# Substitutions in a minibinder against a bacterial Nudix hydrolase domain protein

Target, a bacterial Nudix hydrolase domain-containing protein: MKDIFVDIVDDKDEVIYAIALPQVIENGLLKQIRMVKLFIKNYDKELLLCRNALAKKGDDLFDVPLTAIVHVGETYEEALHRTVLEVFGIDITELPYHALGKLSAEDGLDCFTEVFELTFNELPDFSQTKFNDFFWEKPLDIITQLAKTGEGEKALSVCLKHFYFDCVNSISC

Starting binder, 63 residues in three helices: MPRPEEALERLERNPEAAKLIEAAREAEEEGDPRTAHILRVMIFEMVRQEAKEVFEELVESLK

The two are predicted to dock like this:
């Protein structure tokens, strides 16, 4: 197997050095890698919520369509393009997407993560993923459901609240 | 494209990959689902890389 290499970053998201992916665990560096996440939104402004076939309990049952590791020498956007093509067979550069923002441990994530949104009115090909069921849902309905059930992947709720929660609709913005 | 099952079998025989698979199981059992999730993302990326290598080997053998 050809090794996958990742950049290790400092607390300002600046690259220090690179190591092979398995060595991230051995060196205790999970908080110093970079990740991307992708929401998919349809024209009715519903988000695609994906059900993990491997989940046996409530933890990690629902997730975003795509989460990936940024490889050595890639930007966050390049990692997104590579992974969307590998997983879905889609050239995202020809589709309407944008970055929502970058989150960190200060925001409640484990490592620096750039979050993107793709507008796509069809269900992508999930045959190479862990997901077996899919739901288009309004963001506030997802947030409410996950708050009630606790069934979301832990970063999912953080991302939803950060990018899709309307402070005007909360009791005390 | 080869099935993920063939790639996973080859990956499980790789000592470094086997360490990640066991680490993910341990994180789940210790109640650390965030670490387990990141490790599973890593494992799926390695599975996809191994599947590409299996396919490339097949194509090369048919030349």

The binder's third helix lies across a hydrophobic patch formed by target Leu21, Ile25, Met35 and Ile69. Around it are the target's N-terminal residues and charged side chains including Asp63, Glu86, Lys130 and Glu153.

All structures and binding effects described here are computed predictions, not measurements. Each step alters the reference, meaning the best design so far. Substituted residues belong to the binder, and the partners they contact belong to the target.

## Glu50 to Tyr, Lys52 to Asn

In the third helix, Glu50 rests against target Met1, and Lys52 forms a salt bridge with target Glu86. Predicted binding is weaker with the two substitutions. Tyr50 still meets Met1, but the shorter, neutral Asn52 has no stable partner, so the lost charge pair is a plausible cause.

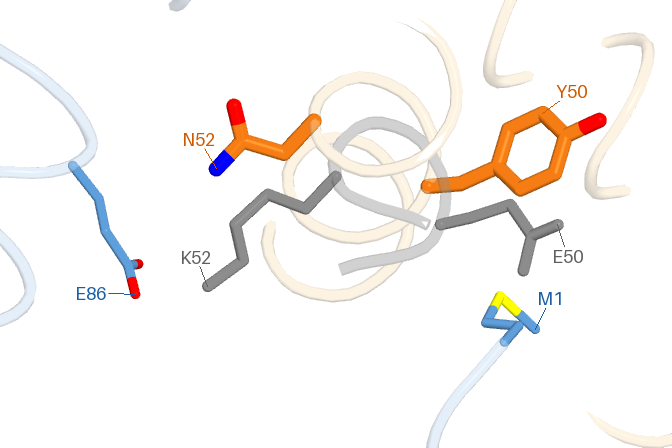
Glu50 to Tyr and Lys52 to Asn near Met1 and Glu86, with old side chains gray, new ones orange and target residues blue. In every panel, a dashed line is a polar contact in that particular model; the description keeps to bonds found in a majority of the models.

## Arg34 to Gly, Arg40 to Lys

Both arginines sit early in the third helix. Arg34 pairs with target Asp110, hydrogen-bonds to the Gly108 backbone and touches Leu109 and Lys154, while Arg40 pairs with Asp60. Predicted affinity is essentially unchanged, and the reference stays. Gly34 only grazes Asp110, and Lys40 only grazes Asp59. These salt bridges may contribute little, as is common when water competes for the charges.

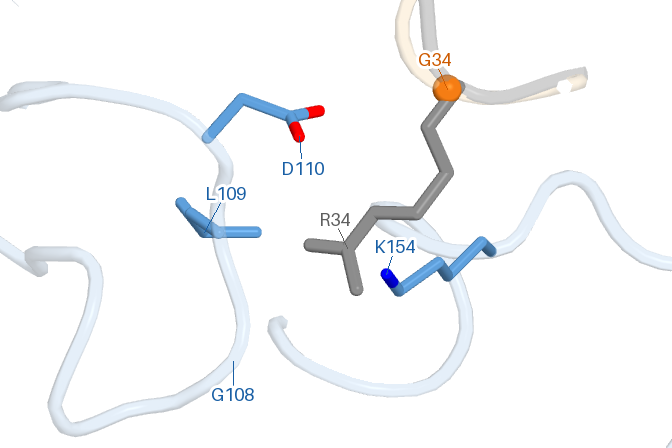
Arg34 to Gly, with target Gly108, Leu109, Asp110 and Lys154.

## Pro4 to Tyr, Phe44 to Asp

Pro4, in the first helix, has no lasting target contact, and Phe44, in the third, lies against target Leu54 and Lys130. Computed binding goes up, and this design becomes the reference. Tyr4 lies along Gln128, Thr129 and Lys130, while Asp44 forms a salt bridge with Lys130. Binder Arg40 also picks up Asp59 and Glu153. The added aromatic surface and the charge pairing could each help.

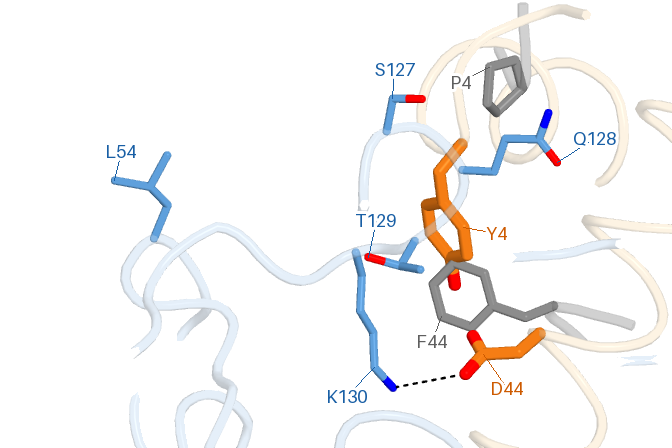
Pro4 to Tyr and Phe44 to Asp, with target Leu54 and Ser127 through Lys130.

## His37 to Tyr, Val41 to Ile

On the third helix, His37 touches target Glu153, and Val41 sits against Met35, Thr67, Ala68 and Ile69. The variant comes out ahead in the prediction, and both substitutions carry forward. Tyr37 keeps Glu153 and adds hydrogen bonds to target Lys37 and Asp63, probably because its hydroxyl reaches farther. Ile41 retains Met35, Thr67 and Ile69 and may fill that space more fully, though the two effects cannot be separated.

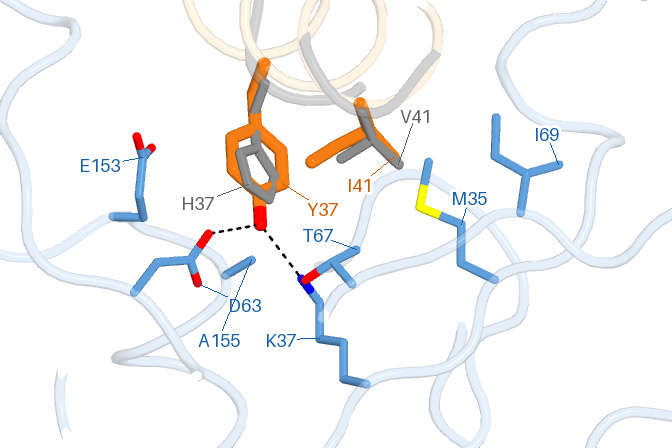
His37 to Tyr and Val41 to Ile, with target Met35, Lys37, Asp63, Thr67, Ile69 and Glu153.

## Arg40 to Asn, Met46 to Val

Arg40 now pairs with target Asp59, and Met46, farther along the same helix, touches Met1. Predicted affinity falls. Asn40 merely brushes Lys130, while Val46 keeps Met1, and binder Gln49 loses Met1 and Ile4. Since Lys40 was tolerated earlier without a salt bridge, the cost may lie in removing positive charge near an acidic loop, or in the smaller residue 46.

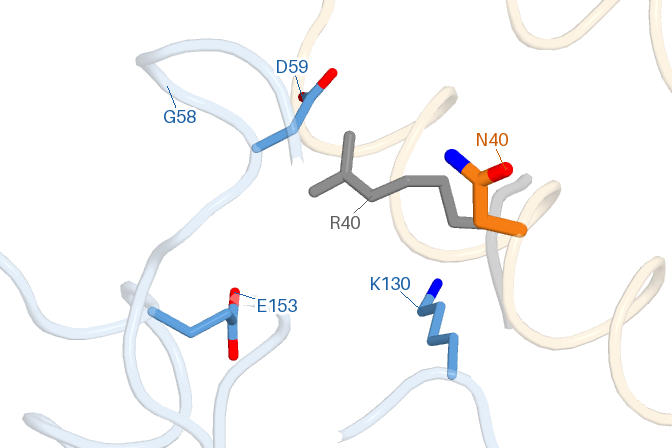
Arg40 to Asn, with target Gly58, Asp59, Lys130 and Glu153.

## Ile41 to Val, Met42 to Ala

These neighbors face the hydrophobic patch, Ile41 at target Met35, Thr67 and Ile69, and Met42 at Leu21, Ile25 and Ile69. The result is a poorer predicted binder. Val41 recovers its original contacts, but Ala42 scarcely reaches Leu21 and Ile69. A methyl group probably leaves empty much of the space that methionine filled.

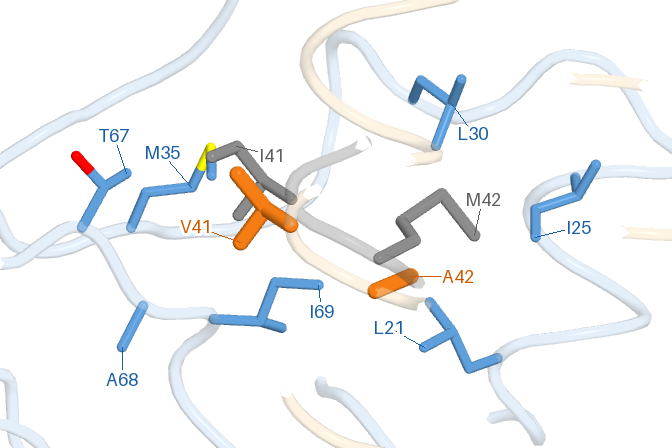
Ile41 to Val and Met42 to Ala, with target Leu21, Ile25, Met35, Thr67 and Ile69.

## Arg3 to Leu, Leu11 to Met

Arg3, in the binder's N-terminal loop, lightly touches target Ser127, and Leu11, in the first helix, meets Met1. Computed binding goes down sharply. Met11 keeps that contact, but Leu3 has none, and binder Tyr4 loses its backbone hydrogen bond to Ser127 and its packing with Gln128 and Thr129. Displacement of the binder's N-terminus may explain the drop.

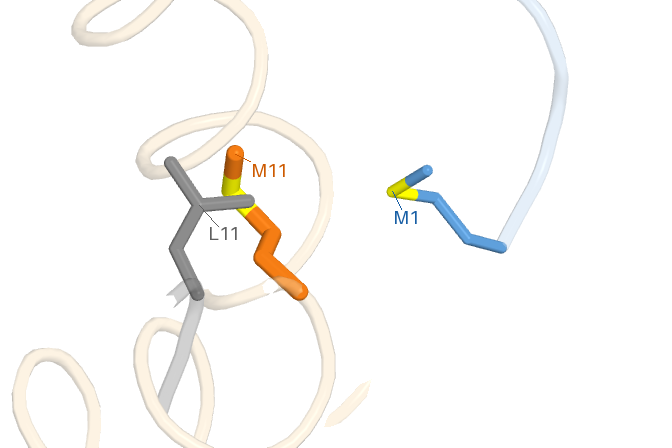
Leu11 to Met, with target Met1.

## Gln49 to Tyr, Glu53 to Gln

Late in the third helix, Gln49 contacts target Met1 and Ile4, and Glu53 hydrogen-bonds to the backbone of Met1 and Lys2. This pair comes out behind in the prediction. Tyr49 touches only Lys2, Gln53 has no stable contact, and binder Leu11 loses Met1. The hold on the target's N-terminus appears to loosen, perhaps because an amide accepts hydrogen bonds less strongly than a carboxylate.

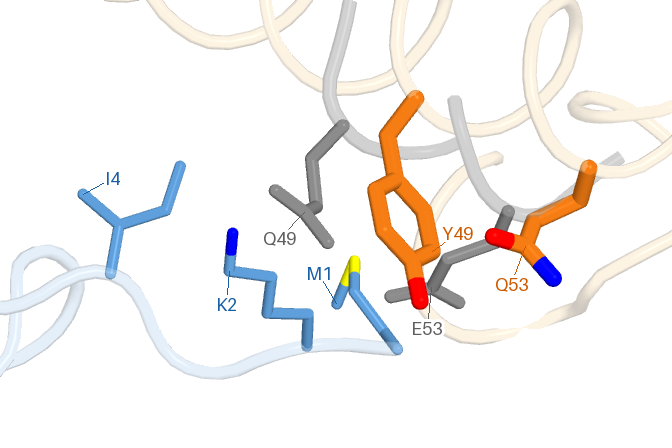
Gln49 to Tyr and Glu53 to Gln, with target Met1, Lys2 and Ile4.

## Leu39 to Pro, Asp44 to Asn

Within the third helix, Leu39 leans on target Ile25, and Asp44 pairs with Lys130. Predicted binding is much weaker. Pro39 still touches Ile25, but proline lacks a backbone NH and probably distorts the helix. Neutral Asn44 loses the salt bridge, and binder Tyr4 again leaves Ser127, Gln128 and Thr129.

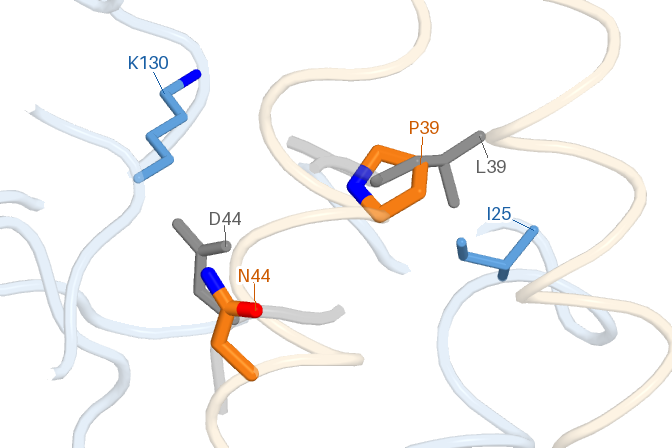
Leu39 to Pro and Asp44 to Asn, with target Ile25 and Lys130.

## Glu45 to Arg, Glu50 to Arg

Glu45, midway along the third helix, hydrogen-bonds to target His71 and the Ile69 backbone, whereas Glu50 makes only marginal contact with Met1. Predicted affinity falls steeply. Arg45 gains Ile4 and a salt bridge with Glu86, but loses both hydrogen bonds and approaches the like-charged Arg82. Arg50 remains marginal, so the charge reversal at position 45 is the likelier cause.

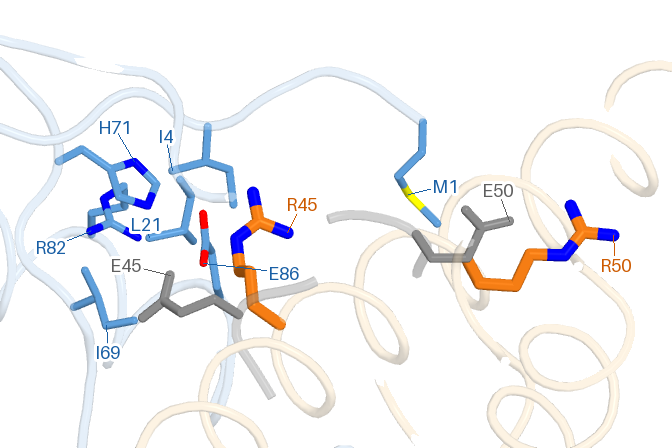
Glu45 to Arg and Glu50 to Arg, with target Met1, Ile69, His71, Arg82 and Glu86.

## Arg3 to Gln, Met42 to Val

Arg3 grazes target Ser127, and Met42 spans Leu21, Ile25 and Ile69. Computed binding goes down. Gln3 brushes Ser127 and Gln128, and binder Tyr4 loses its backbone hydrogen bond. Val42 keeps Leu21 and Ile69 but misses Ile25. As with alanine, a short side chain may underfill this patch, although both variants carry a second substitution.

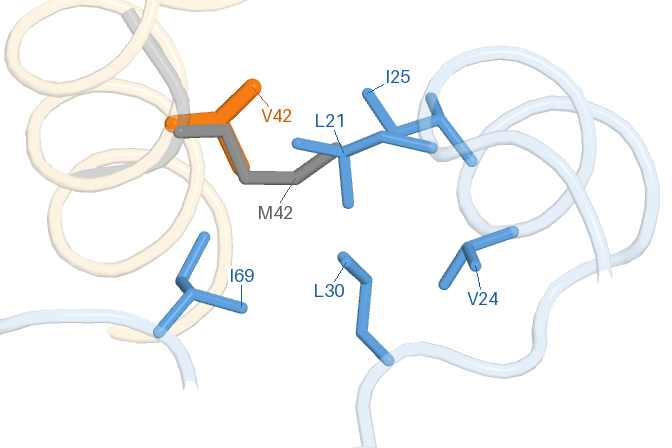
Met42 to Val, with target Leu21, Val24, Ile25, Leu30 and Ile69.

## Asp44 to Ser, Gln49 to Glu

Asp44 bridges to target Lys130, and Gln49 lies against Met1 and Ile4. The variant is a poorer predicted binder. Ser44 finds no partner, and Glu49 shifts to Lys2. Both changes echo earlier losses, consistent with a preference for an acid at position 44 and glutamine at 49.

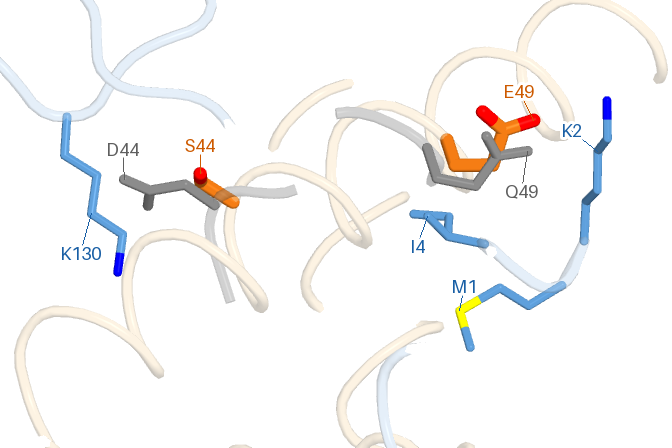
Asp44 to Ser and Gln49 to Glu, with target Met1, Lys2, Ile4 and Lys130.

## Glu16 to Asp, Ala51 to Gln

Glu16, in the second helix, touches target Pro22, while Ala51, in the third, makes no stable contact. Predicted binding is stronger, making this the new reference. Asp16 keeps Pro22 but sits near the like-charged Asp3. Gln51 reaches the Gln128 backbone with a hydrogen bond, the more evident source of the gain, even though binder Tyr4 gives up Ser127 and Gln128.

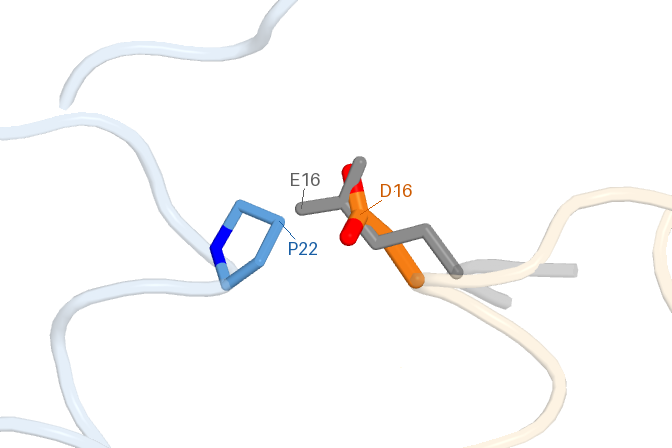
Glu16 to Asp, with target Pro22.

## Arg48 to Ile, Phe55 to His

In the third helix, Arg48 rests on target Thr83, and Phe55 has no persistent partner. The prediction shows no clear difference, so neither substitution is kept. Ile48 contacts Glu86 and Val87 instead, and His55 stays unengaged. Position 48 seems able to trade one packing arrangement for another.

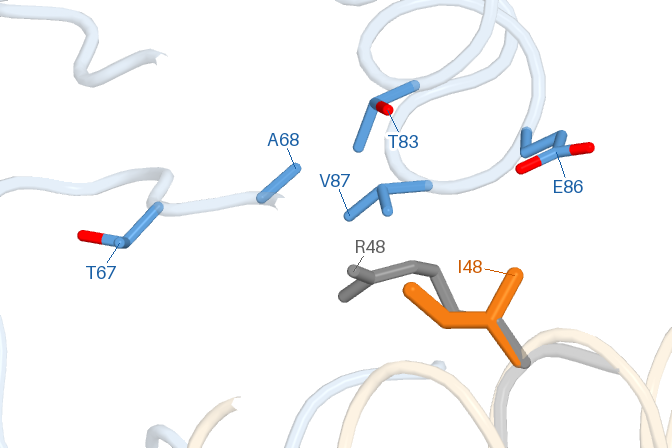
Arg48 to Ile, with target Thr83, Glu86 and Val87.

## Glu50 to Leu, Lys63 to Gln

Glu50 just reaches target Met1, and Lys63, at the binder's C-terminus, has no stable contact. Computed binding holds level, and the reference is retained. Leu50 is equally marginal and Gln63 remains free, suggesting that both positions are peripheral.

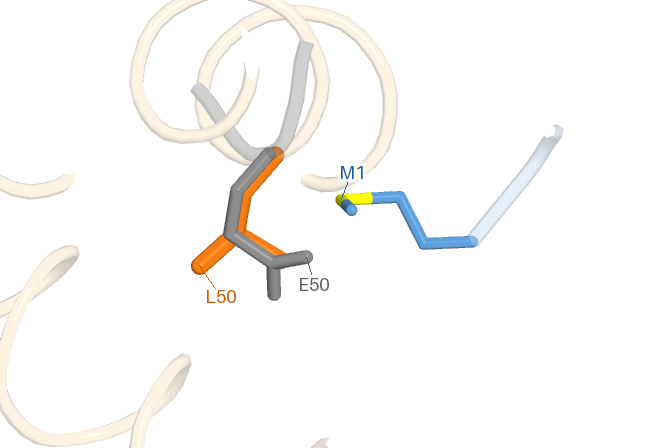
Glu50 to Leu, with target Met1.

## Arg3 to Lys, Tyr37 to Met

Arg3 now hydrogen-bonds to the backbone of target Ser127. Tyr37 hydrogen-bonds to target Lys37, Asp63 and Thr67 and lies against Glu153. Predicted affinity falls. Lys3 only skims Ser127, and Met37, lacking a hydroxyl, retains Glu153 alone. Lost hydrogen bonding at either position could be responsible.

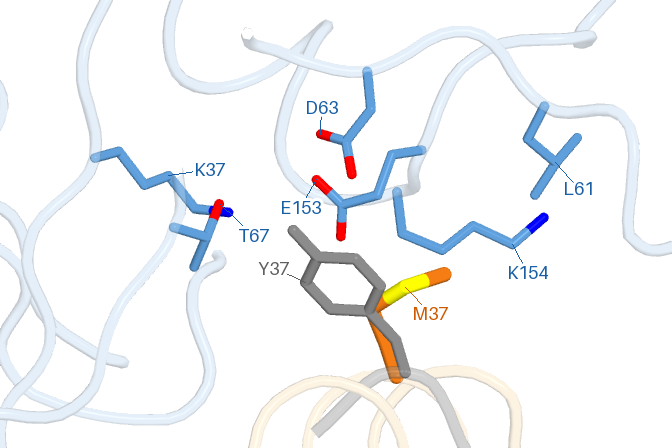
Tyr37 to Met, with target Lys37, Asp63, Thr67 and Glu153.

## The final design

The best design carries Tyr4, Asp16, Tyr37, Ile41, Asp44 and Gln51. It is a far better predicted binder than the starting design, with a confidently modelled interface.

Final sequence: MPRYEEALERLERNPDAAKLIEAAREAEEEGDPRTAYILRIMIDEMVRQEQKEVFEELVESLK

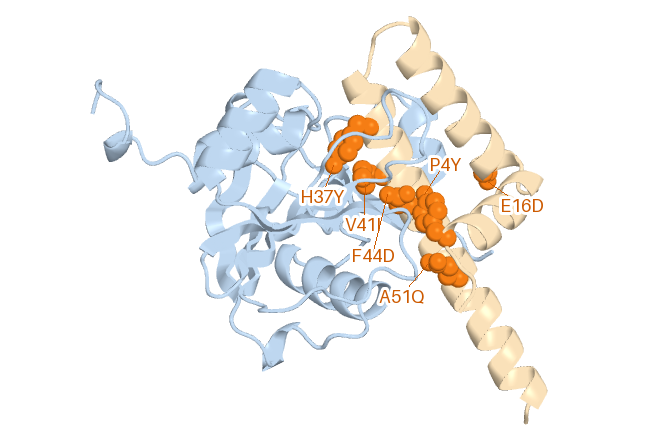
The final complex, with the target pale blue, the binder pale orange and side chains that differ from the start as orange spheres.

## What the predictions favor

Because substitutions came in pairs, preferences at single positions are inferences. The predictions favor an unbroken third helix with hydrophobic residues at binder positions 38, 39, 41 and 42, covering target Leu21, Ile25, Met35 and Ile69. Long methionine appears to suit position 42.

Around this core, they favor specific polar partners: Tyr37 for target Lys37, Asp63 and Thr67; Asp44 for Lys130; Glu45 for His71, Arg82 and the Ile69 backbone; and Lys52 for Glu86. A positive residue at 40 may suit the loop around target Asp59. Binder Gln49 and Glu53 hold the target's N-terminus, while Arg3, Tyr4 and Gln51 engage its loop from Ser127 to Lys130.

Binder positions 34, 48, 55 and 63 tolerate the changes tried, and 50 accepts leucine. The predictions argue against proline within the third helix, positive charge at 45, a neutral residue at 44, a short side chain at 42 and replacement of Arg3.